Fitting an antibody to a cytochrome c domain

Charged side chains are comfortable in water, while oily ones prefer to be buried. This largely helical site on a cytochrome c domain-containing protein from Gammaproteobacteria mixes both kinds, so a binder must cover one without stranding the other. The structures here are computed, and every effect on binding is a prediction, not a measurement.

The target: MVSRLVIFYAVFISLITFNAHADSHHPQEFLQSISGTKNEGEQVYAHFCVNCHATKPLIPVGAPRIGDEEDWKIRLKQGMDVLFKHTDEGLNAMPPRGGCFECTDKQLILAIKFMLPHATQEKPTK

The starting antibody Fv: VH: QVQLVQSGAEVKKPGASVKVSCKAFGYTFTKYDIHWVRQAPGQGLEWVGWIDPDDGNTNYAQKFQGRVTMTRDTSISTAYMELSRLRSDDTAVYYCARELFVAYGFAIWGQGTMVTVSS VL: DIQMTQSPSSVSASVGDRVTIACRASESIIDLLNWYQQRPGKAPQLLIYAADDLESGVPSRFSGSGSGTDFTLTINSLQPEDFATYYCQQAFNYPYTFGGGTKLEIK

Predicted structure:
């Protein structure tokens, strides 16, 4: 738990540090700039989730991979509240809120929906 | 054209069972969950549960646990809901509906099947 | 179970009026709130999903708003075909639950 949380926090801290002097303000500015856009969920995914949830993840911790039916099938059967609860509180190597404490609950739901299998997503999220 | 077509009205006595069918047209039946929703005369809507046609897994509202069984036959693209030990307050229109995107509502509904339970 | 409370239970209005219908969840459902229209003797029809997204083919006089626990359906410039019962429905947890309905009567 702790070591996997440190890995996730280190990734988010690296993103903040890598983006230099405005890092303390960049997550809020970014999240405000994408709010209400057609691809809001995709952009949250790309900035905060992709390193663990991509098809070929940079951080291979066994996270459910974007669009993978087998990875998501058992999780989908529990309902959106369980998916959101695990995102909000963290689960295994996944830190609370995926490390995005600046994200709104709606932004986290949109990112979750973006990662769900394509066959169940006819109406893409914003 | 995507549609769900249900079996005809049923009249049953208390204690009997009823099995309602829901045949899917115009899409890959196994790709989307089928939900069942009922409506007693003059009343609101009540969720009964869902079936995943791909693997046959189900989720039932606690109120119906032990009395409802949902099944499917993928060879004829048909879902079924069976309700046993019928009571007069099971009198309702039973709808099947397809959930296209998880949690984003039911855009496609069957026409409904009236089940009347009377002695 | 998440309880959904609609108000008012009925409303009478004239063609051209603006009508609002409220829906309240017993706990936060974020934006996972759907609205349905049901005409007498017909299956429900999806109007709005995810609180504020209009379903394809639904007239733009319908709109949704809200998040968390408080949601609103608005019908601008009411038309005679809008005579129906309206239901909200949460899709955050199982069992999915519906509001009690709001019957809209045209004067």
């Amino acid at each position: 738990m702790v070591s996997r949380l440190v890995i996730f926090y280190a990734v988010f801290i690296s993103l903040i540090t890598f983006n230099a002097h405005a890092d303390s303000h960049h997550p809020q500015e970014f999240l405000q700039s994408i709010s209400g856009t057609k691809n809001e969920g995709e952009q949250v995914y790309a900035h905060f989730c992709v390193n663990c949830h991509a098809t070929k993840p940079l951080i291979p911790v066994g996270a459910p991979r974007i669009g993978d039916e087998e990875d998501w099938k058992i999780r989908l059967k529990q309902g959106m509240d369980v998916l959101f609860k695990h995102t909000d509180e963290g689960l295994n190597a996944m830190p609370p809120r995926g490390g995005c404490f600046e994200c709104t609950d709606k932004q986290l739901i949109l990112a979750i929906k973006f990662m769900l299998p394509h066959a169940t997503q006819e109406k893409p999220t914003k | 054209q995507v549609q769900l077509v249900q079996s005809g009205a049923e009249v049953k006595k208390p204690g009997a069972s009823v099995k309602v069918s829901c045949k899917a047209f115009g899409y890959t039946f196994t790709k989307y969950d089928i939900h069942w929703v009922r409506q007693a005369p003059g009343q609101g809507l009540e969720w009964v549960g869902w079936i995943d046609p791909d693997d046959g897994n189900t989720n039932y509202a606690q109120k119906f646990q032990g009395r409802v069984t949902m099944t499917r036959d993928t060879s004829i693209s048909t879902a079924y809901m069976e309700l046993s030990r019928l009571r007069s307050d099971d009198t309702a229109v039973y709808y099947c509906a397809r959930e296209l995107f998880v949690a984003y509502g039911f855009a496609i509904w069957g026409q409904g099947t009236m089940v009347t339970v009377s002695s | 179970d998440i309880q959904m409370t609609q108000s008012p239970s009925s409303v009478s209005a004239s063609v051209g009026d603006r009508v609002t219908i409220a829906c309240r969840a017993s706990e936060s459902i974020i934006d996972l709130l759907n609205w349905y229209q049901q005409r007498p003797g017909k299956a429900p029809q999806l109007l709005i999903y995810a609180a504020d997204d209009l379903e394809s083919g639904v007239p733009s006089r319908f709109s949704g708003s809200g998040s968390g626990t408080d949601f609103t359906l608005t019908i601008n410039s009411l038309q005679p075909e809008d005579f129906a019962t309206y239901y909200c429905q949460q899709a955050f947890n199982y069992p999915y639950t519906f509001g009690g309905g709001t019957k809209l009567e045209i004067k």

H: and L: mark the antibody's heavy and light chains, and unprefixed residues belong to the target. Numbering is sequential along each chain. Each variant is built on, and compared with, the best design so far, called the incumbent.

1. L:Phe92, in CDR-L3, rests against Asp81 and Phe84 and shares a backbone hydrogen bond with Asp81. After L:p.Phe92Ile, how well does the antibody bind? Result: it is predicted to bind far less well. No reliable bound structure emerges, but a branched aliphatic side chain may be a poor substitute for a ring beside Phe84.

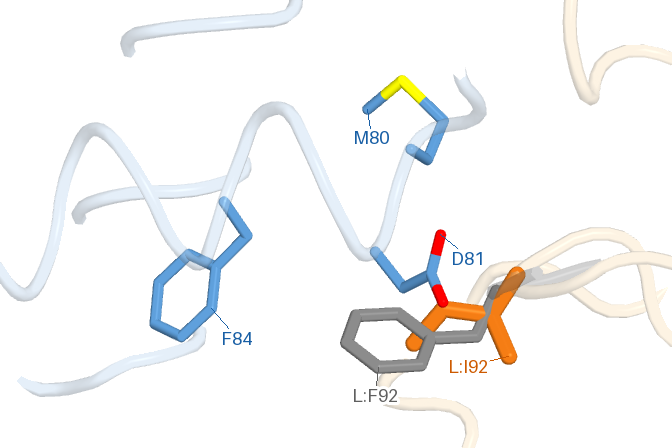
L:p.Phe92Ile near Met80, Asp81 and Phe84, with the old side chain gray, the new one orange and target residues blue. Here and below, any dashes link polar atoms that lie close in one sampled model; the text goes by what most predictions agree on, which may be fewer bonds.

2. H:p.Tyr104Phe removes the hydroxyl from a CDR-H3 residue that touches and hydrogen-bonds to Lys113, while L:p.Tyr94Glu replaces a CDR-L3 ring lying on Gln78 and Gly79. Which binds more tightly, variant or incumbent? Result: the incumbent, by a wide predicted margin. The variant's placement is uncertain, and either the missing hydroxyl or the missing ring could be responsible.

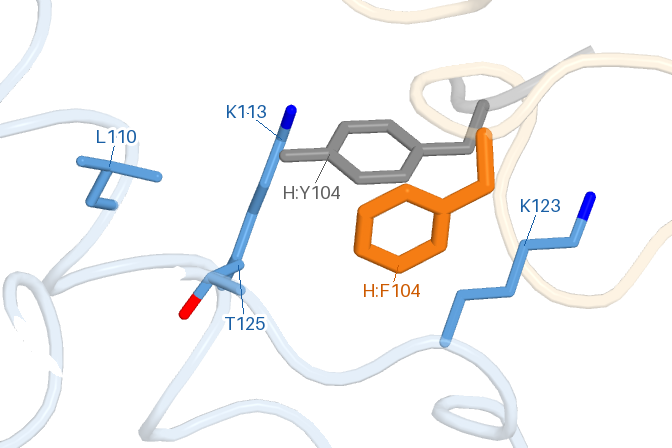
H:p.Tyr104Phe overlaid on the incumbent's pose, near Leu110, Lys113 and Lys123.

3. L:p.Glu55Tyr removes a CDR-L2 salt bridge to Lys123, and L:p.Tyr94Arg changes the ring on Gln78 and Gly79. Is this predicted to strengthen or weaken binding? Result: to weaken it greatly. There are no trustworthy new contacts to inspect. Both replacements make the antibody more positive, which may suit this lysine-rich surface poorly.

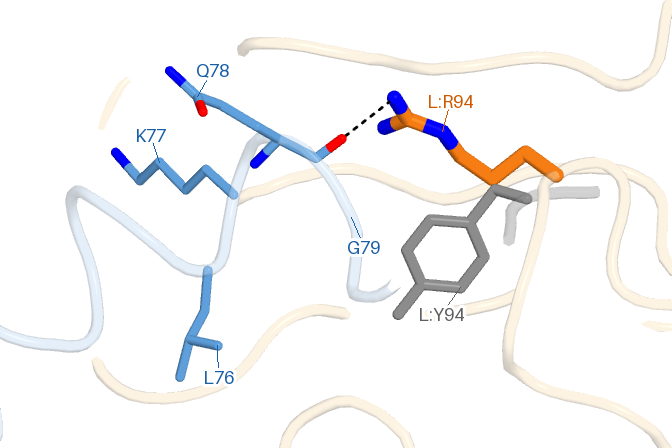
L:p.Tyr94Arg beside Lys77, Gln78 and Gly79.

4. H:Leu100 in CDR-H3 touches Glu122, and L:Leu32 in CDR-L1 touches Met80 and Ile109. Does H:p.Leu100Asp with L:p.Leu32Tyr gain or lose affinity? Result: predicted affinity falls sharply. The complex cannot be modelled with confidence. An acid near Glu122 could be repelled, and tyrosine could crowd the hydrophobic contact.

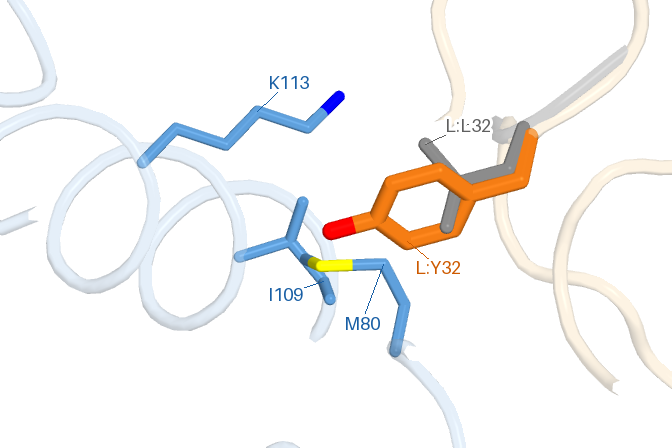
L:p.Leu32Tyr overlaid on the incumbent's pose, near Met80, Ile109 and Lys113.

5. H:p.Leu100Arg changes only the leucine against Glu122. Is this version a better binder than the incumbent? Result: no, it is predicted to be poorer. Arginine could in principle pair with Glu122, but no dependable structure supports that. Neither charge has helped here, suggesting that leucine's nonpolar packing is useful.

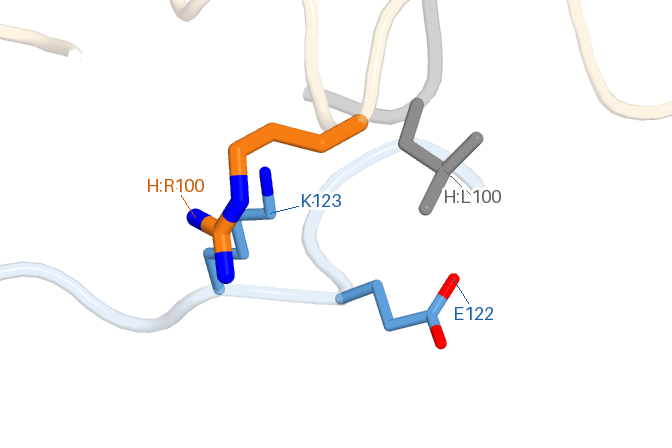
H:p.Leu100Arg overlaid on the incumbent's pose, beside Glu122 and Lys123.

6. H:Asn57 in CDR-H2 leans on Lys77, and L:Tyr94 covers Gln78 and Gly79. After H:p.Asn57Glu and L:p.Tyr94Asn, how well does the antibody bind? Result: much less well, according to the prediction. The binding geometry is unresolved. An acid beside Lys77 looks reasonable, so suspicion falls on the lost tyrosine, although this pair cannot prove it.

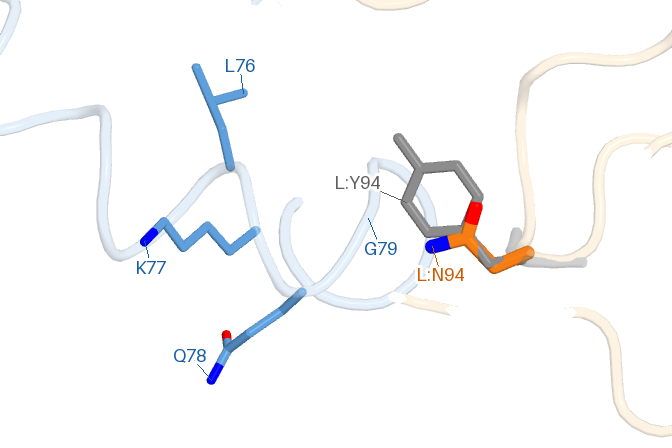
L:p.Tyr94Asn beside Lys77, Gln78 and Gly79.

7. L:p.Phe92Tyr adds a hydroxyl to the ring against Asp81 and Phe84, while L:p.Tyr94Ser shrinks the residue on Gln78 and Gly79. Does variant or incumbent bind more tightly? Result: the prediction strongly favors the incumbent. No convincing pose appears. Every variant lacking L:Tyr94 has fared badly, hinting that its ring matters, though it never changes alone.

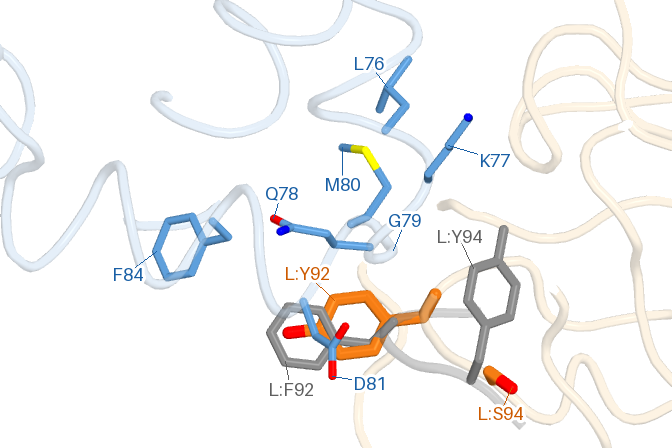
L:p.Phe92Tyr and L:p.Tyr94Ser with Gln78, Gly79, Asp81 and Phe84.

8. In CDR-H3, H:Phe101 contacts Lys113 and Gln121, while H:Ala103 only grazes Met80. Are H:p.Phe101Asp and H:p.Ala103Phe together predicted to strengthen or weaken binding? Result: to strengthen it, and both enter the incumbent. H:Phe103 nestles among Leu76, Gly79, Met80, Leu83 and Leu116, while H:Asp101 brushes the loop from Pro117 to Ala119. L:Asp52 gains a salt bridge to Lys106, and H:Val102 leaves Met80. Filling the hydrophobic patch is a plausible explanation, but the replacements are not separated here.

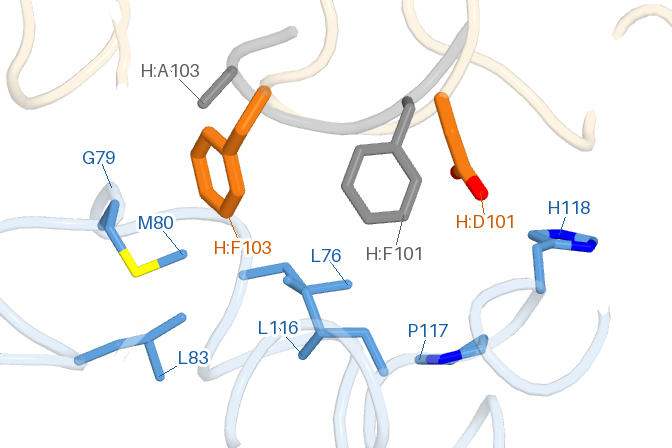
H:p.Phe101Asp and H:p.Ala103Phe with Leu76, Met80, Leu83, Leu116 and His118.

9. H:p.Asp52Trp removes a CDR-H2 acid bridging Lys73 and Lys77. L:p.Phe92Gln removes the ring now against Met80, Asp81 and Phe84. Does the variant gain or lose affinity? Result: it suffers a large predicted loss. No credible complex emerges, plausibly because charge pairing and aromatic packing are given up together.

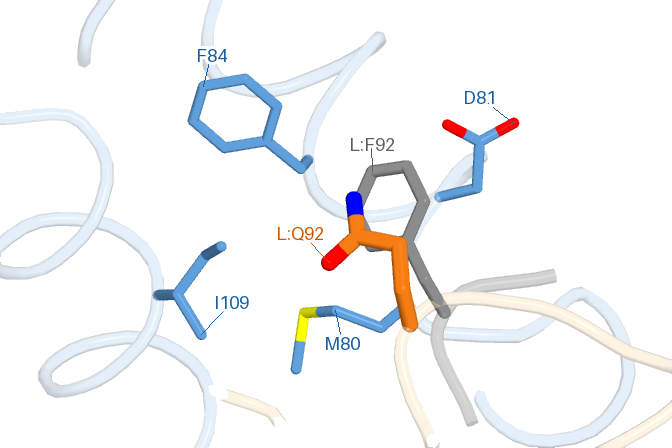
L:p.Phe92Gln near Met80, Asp81, Phe84 and Ile109.

10. L:Ile30 in CDR-L1 sits against Phe84, Asp105, Lys106 and Ile109. Does L:p.Ile30Lys make a better binder? Result: no, a poorer one is predicted. The lysine forms a salt bridge with Asp105 and still touches Phe84 and Ile109, but it leaves Lys106, and L:Phe92 loses Phe84. The new charge pair apparently does not repay the disturbed packing.

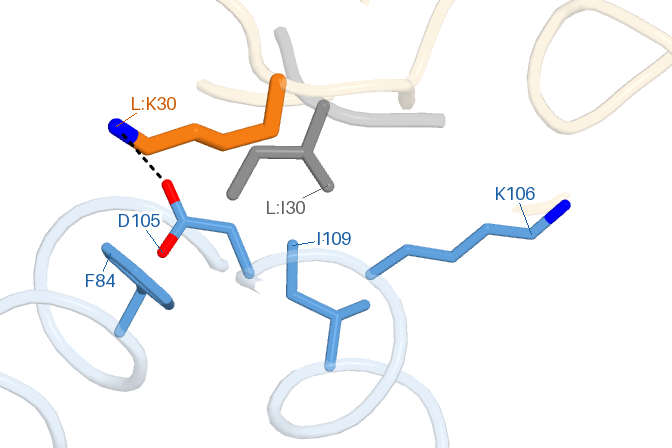
L:p.Ile30Lys among Phe84, Asp105, Lys106 and Ile109.

11. H:Asn57 rests on Lys77. After H:p.Asn57Asp alone, how well does the antibody bind? Result: it is predicted to bind better, and the replacement is kept. Aspartate preserves the contact and adds a salt bridge to Lys77, probably helping because it supplies a complementary charge with almost no change in shape. The earlier glutamate is longer and comes paired with the loss of L:Tyr94.

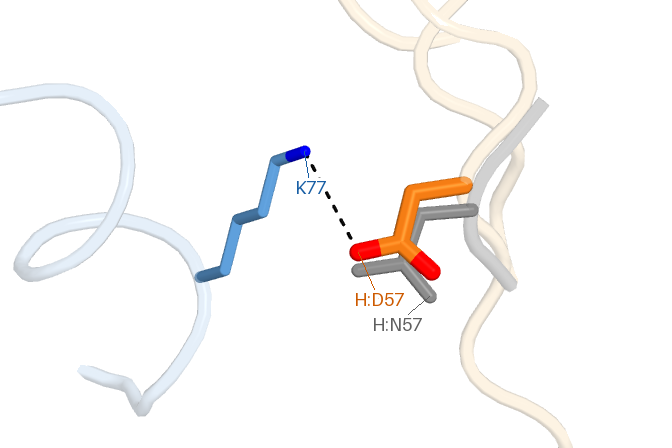
H:p.Asn57Asp beside Lys77.

12. H:p.Trp50Asp replaces a CDR-H2 ring lying against Lys77, and H:p.Phe103Leu shrinks the residue in the hydrophobic patch. Which binds more tightly, variant or incumbent? Result: the incumbent, with a large computed advantage. H:Asp50 finds no lasting partner, and H:Leu103 retains only Met80 and Leu116. Contacts appear elsewhere, including a salt bridge from L:Asp31 to Lys113, but seemingly cannot offset the lost packing.

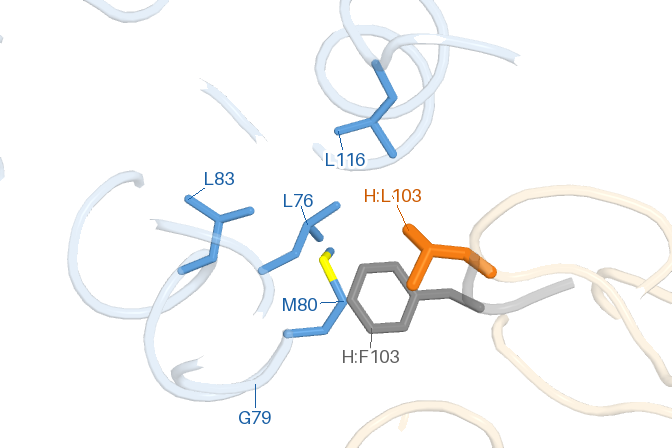
H:p.Phe103Leu among Leu76, Gly79, Met80, Leu83 and Leu116.

13. H:p.Gly56Ala alters a CDR-H2 residue with no stable target contact, while H:p.Phe103Leu again removes the ring from the patch. Is binding predicted to strengthen or weaken? Result: to weaken greatly. H:Leu103 reaches Met80, Lys113 and Leu116 but misses Leu76, Gly79 and Leu83. Both leucine variants point to a need for the larger ring, though losing glycine could also strain CDR-H2.

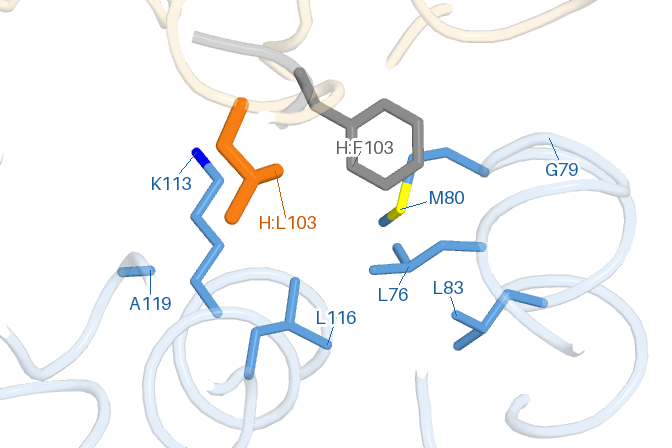
H:p.Phe103Leu with Leu76, Met80, Leu83, Lys113 and Leu116.

14. In the incumbent, H:Asp101 touches His118 and hydrogen-bonds to the Thr120 backbone. Does H:p.Asp101Val gain or lose affinity? Result: it loses predicted affinity. Valine lies against Thr120, Gln121 and Lys123, and new light-chain salt bridges form, but H:Phe103 loses Leu116. A small polar residue here may help seat the nearby ring.

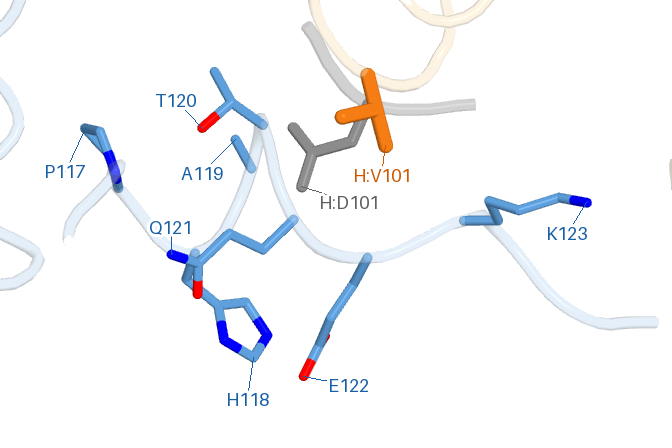
H:p.Asp101Val along the target stretch from Pro117 to Lys123.

15. H:Tyr104 lies against Lys113, and L:Asn93 in CDR-L3 against Asp81. Do H:p.Tyr104Glu and L:p.Asn93Lys make a better binder? Result: yes, the prediction improves, and both carry forward. H:Glu104 forms a salt bridge with Lys113, L:Lys93 touches Asp81 without one, and H:Val102 picks up Leu76. Each new charge faces an opposite one, so either or both may contribute.

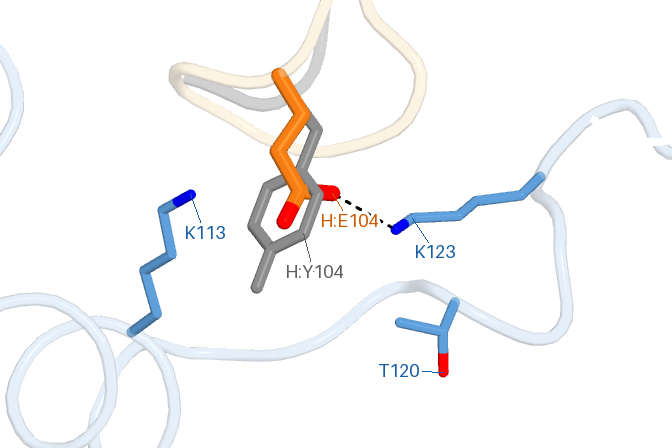
H:p.Tyr104Glu near Lys113, Thr120 and Lys123.

16. H:Asp101 now only skims Pro117 through Thr120, while L:Phe92 contacts Met80, Asp81 and Phe84. After H:p.Asp101Tyr and L:p.Phe92Leu, how well does the antibody bind? Result: it is expected to bind less well. H:Tyr101 reaches His118, Gln121 and Lys123. L:Leu92 keeps the backbone hydrogen bonds to Met80 and Asp81 but loses Phe84. That loss, or extra bulk in CDR-H3, could explain the decline.

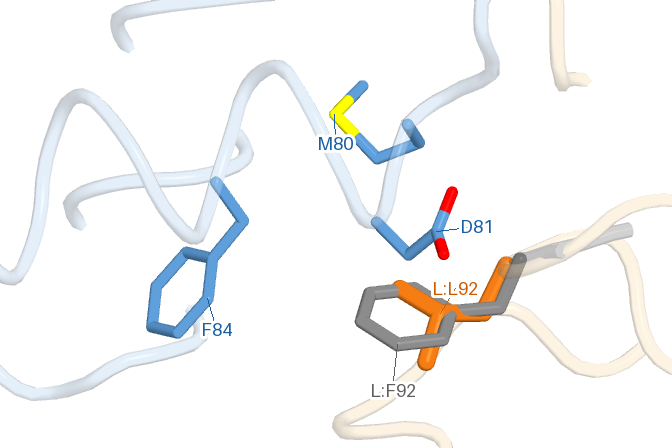
L:p.Phe92Leu beside Met80, Asp81 and Phe84.

17. H:p.Val102Ile enlarges a CDR-H3 residue touching Leu76, and L:p.Leu32Asn makes the residue against Met80 and Ile109 polar. Which binds more tightly, variant or incumbent? Result: neither, as predicted binding is about equal, so the incumbent stays. H:Ile102 adds Leu116, while L:Asn32 makes only glancing contact and H:Glu104 loses its salt bridge. The gains and losses may cancel.

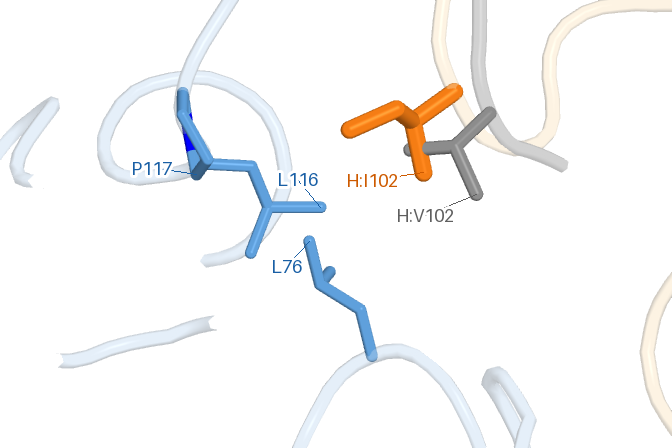
H:p.Val102Ile near Leu76, Leu116 and Pro117.

The best design overall is variant 15, predicted to bind far better than the start. It carries H:p.Asn57Asp, H:p.Phe101Asp, H:p.Ala103Phe, H:p.Tyr104Glu and L:p.Asn93Lys.

Its sequence: VH: QVQLVQSGAEVKKPGASVKVSCKAFGYTFTKYDIHWVRQAPGQGLEWVGWIDPDDGDTNYAQKFQGRVTMTRDTSISTAYMELSRLRSDDTAVYYCARELDVFEGFAIWGQGTMVTVSS VL: DIQMTQSPSSVSASVGDRVTIACRASESIIDLLNWYQQRPGKAPQLLIYAADDLESGVPSRFSGSGSGTDFTLTINSLQPEDFATYYCQQAFKYPYTFGGGTKLEIK

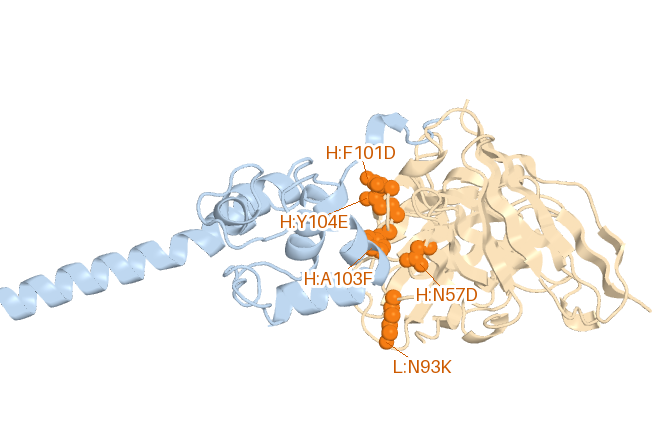
The final complex, with the target pale blue, the antibody pale orange and side chains that differ from the start as orange spheres.

What does this target want from a binder? The predictions favor aromatic packing bordered by acids. H:Phe103 fills the patch around Leu76, Met80, Leu83 and Leu116, L:Phe92 meets Phe84 while its backbone bonds to Met80 and Asp81, and L:Tyr94 covers Gln78 and Gly79. Of these rings, only L:Phe92 is tested alone. Nonpolar residues are also favored at L:Ile30 and H:Leu100.

For the lysines, the favored design offers H:Asp52, H:Asp54, H:Asp55 and H:Asp57 around Lys73 and Lys77, with H:Trp50 alongside, and H:Glu104 facing Lys113. Beside the His118 loop, small, polar H:Asp101 is preferred to valine.

The predictions argue against shrinking the central rings, even to leucine, and against trading snug hydrophobic packing for a charge merely because an opposite charge lies nearby.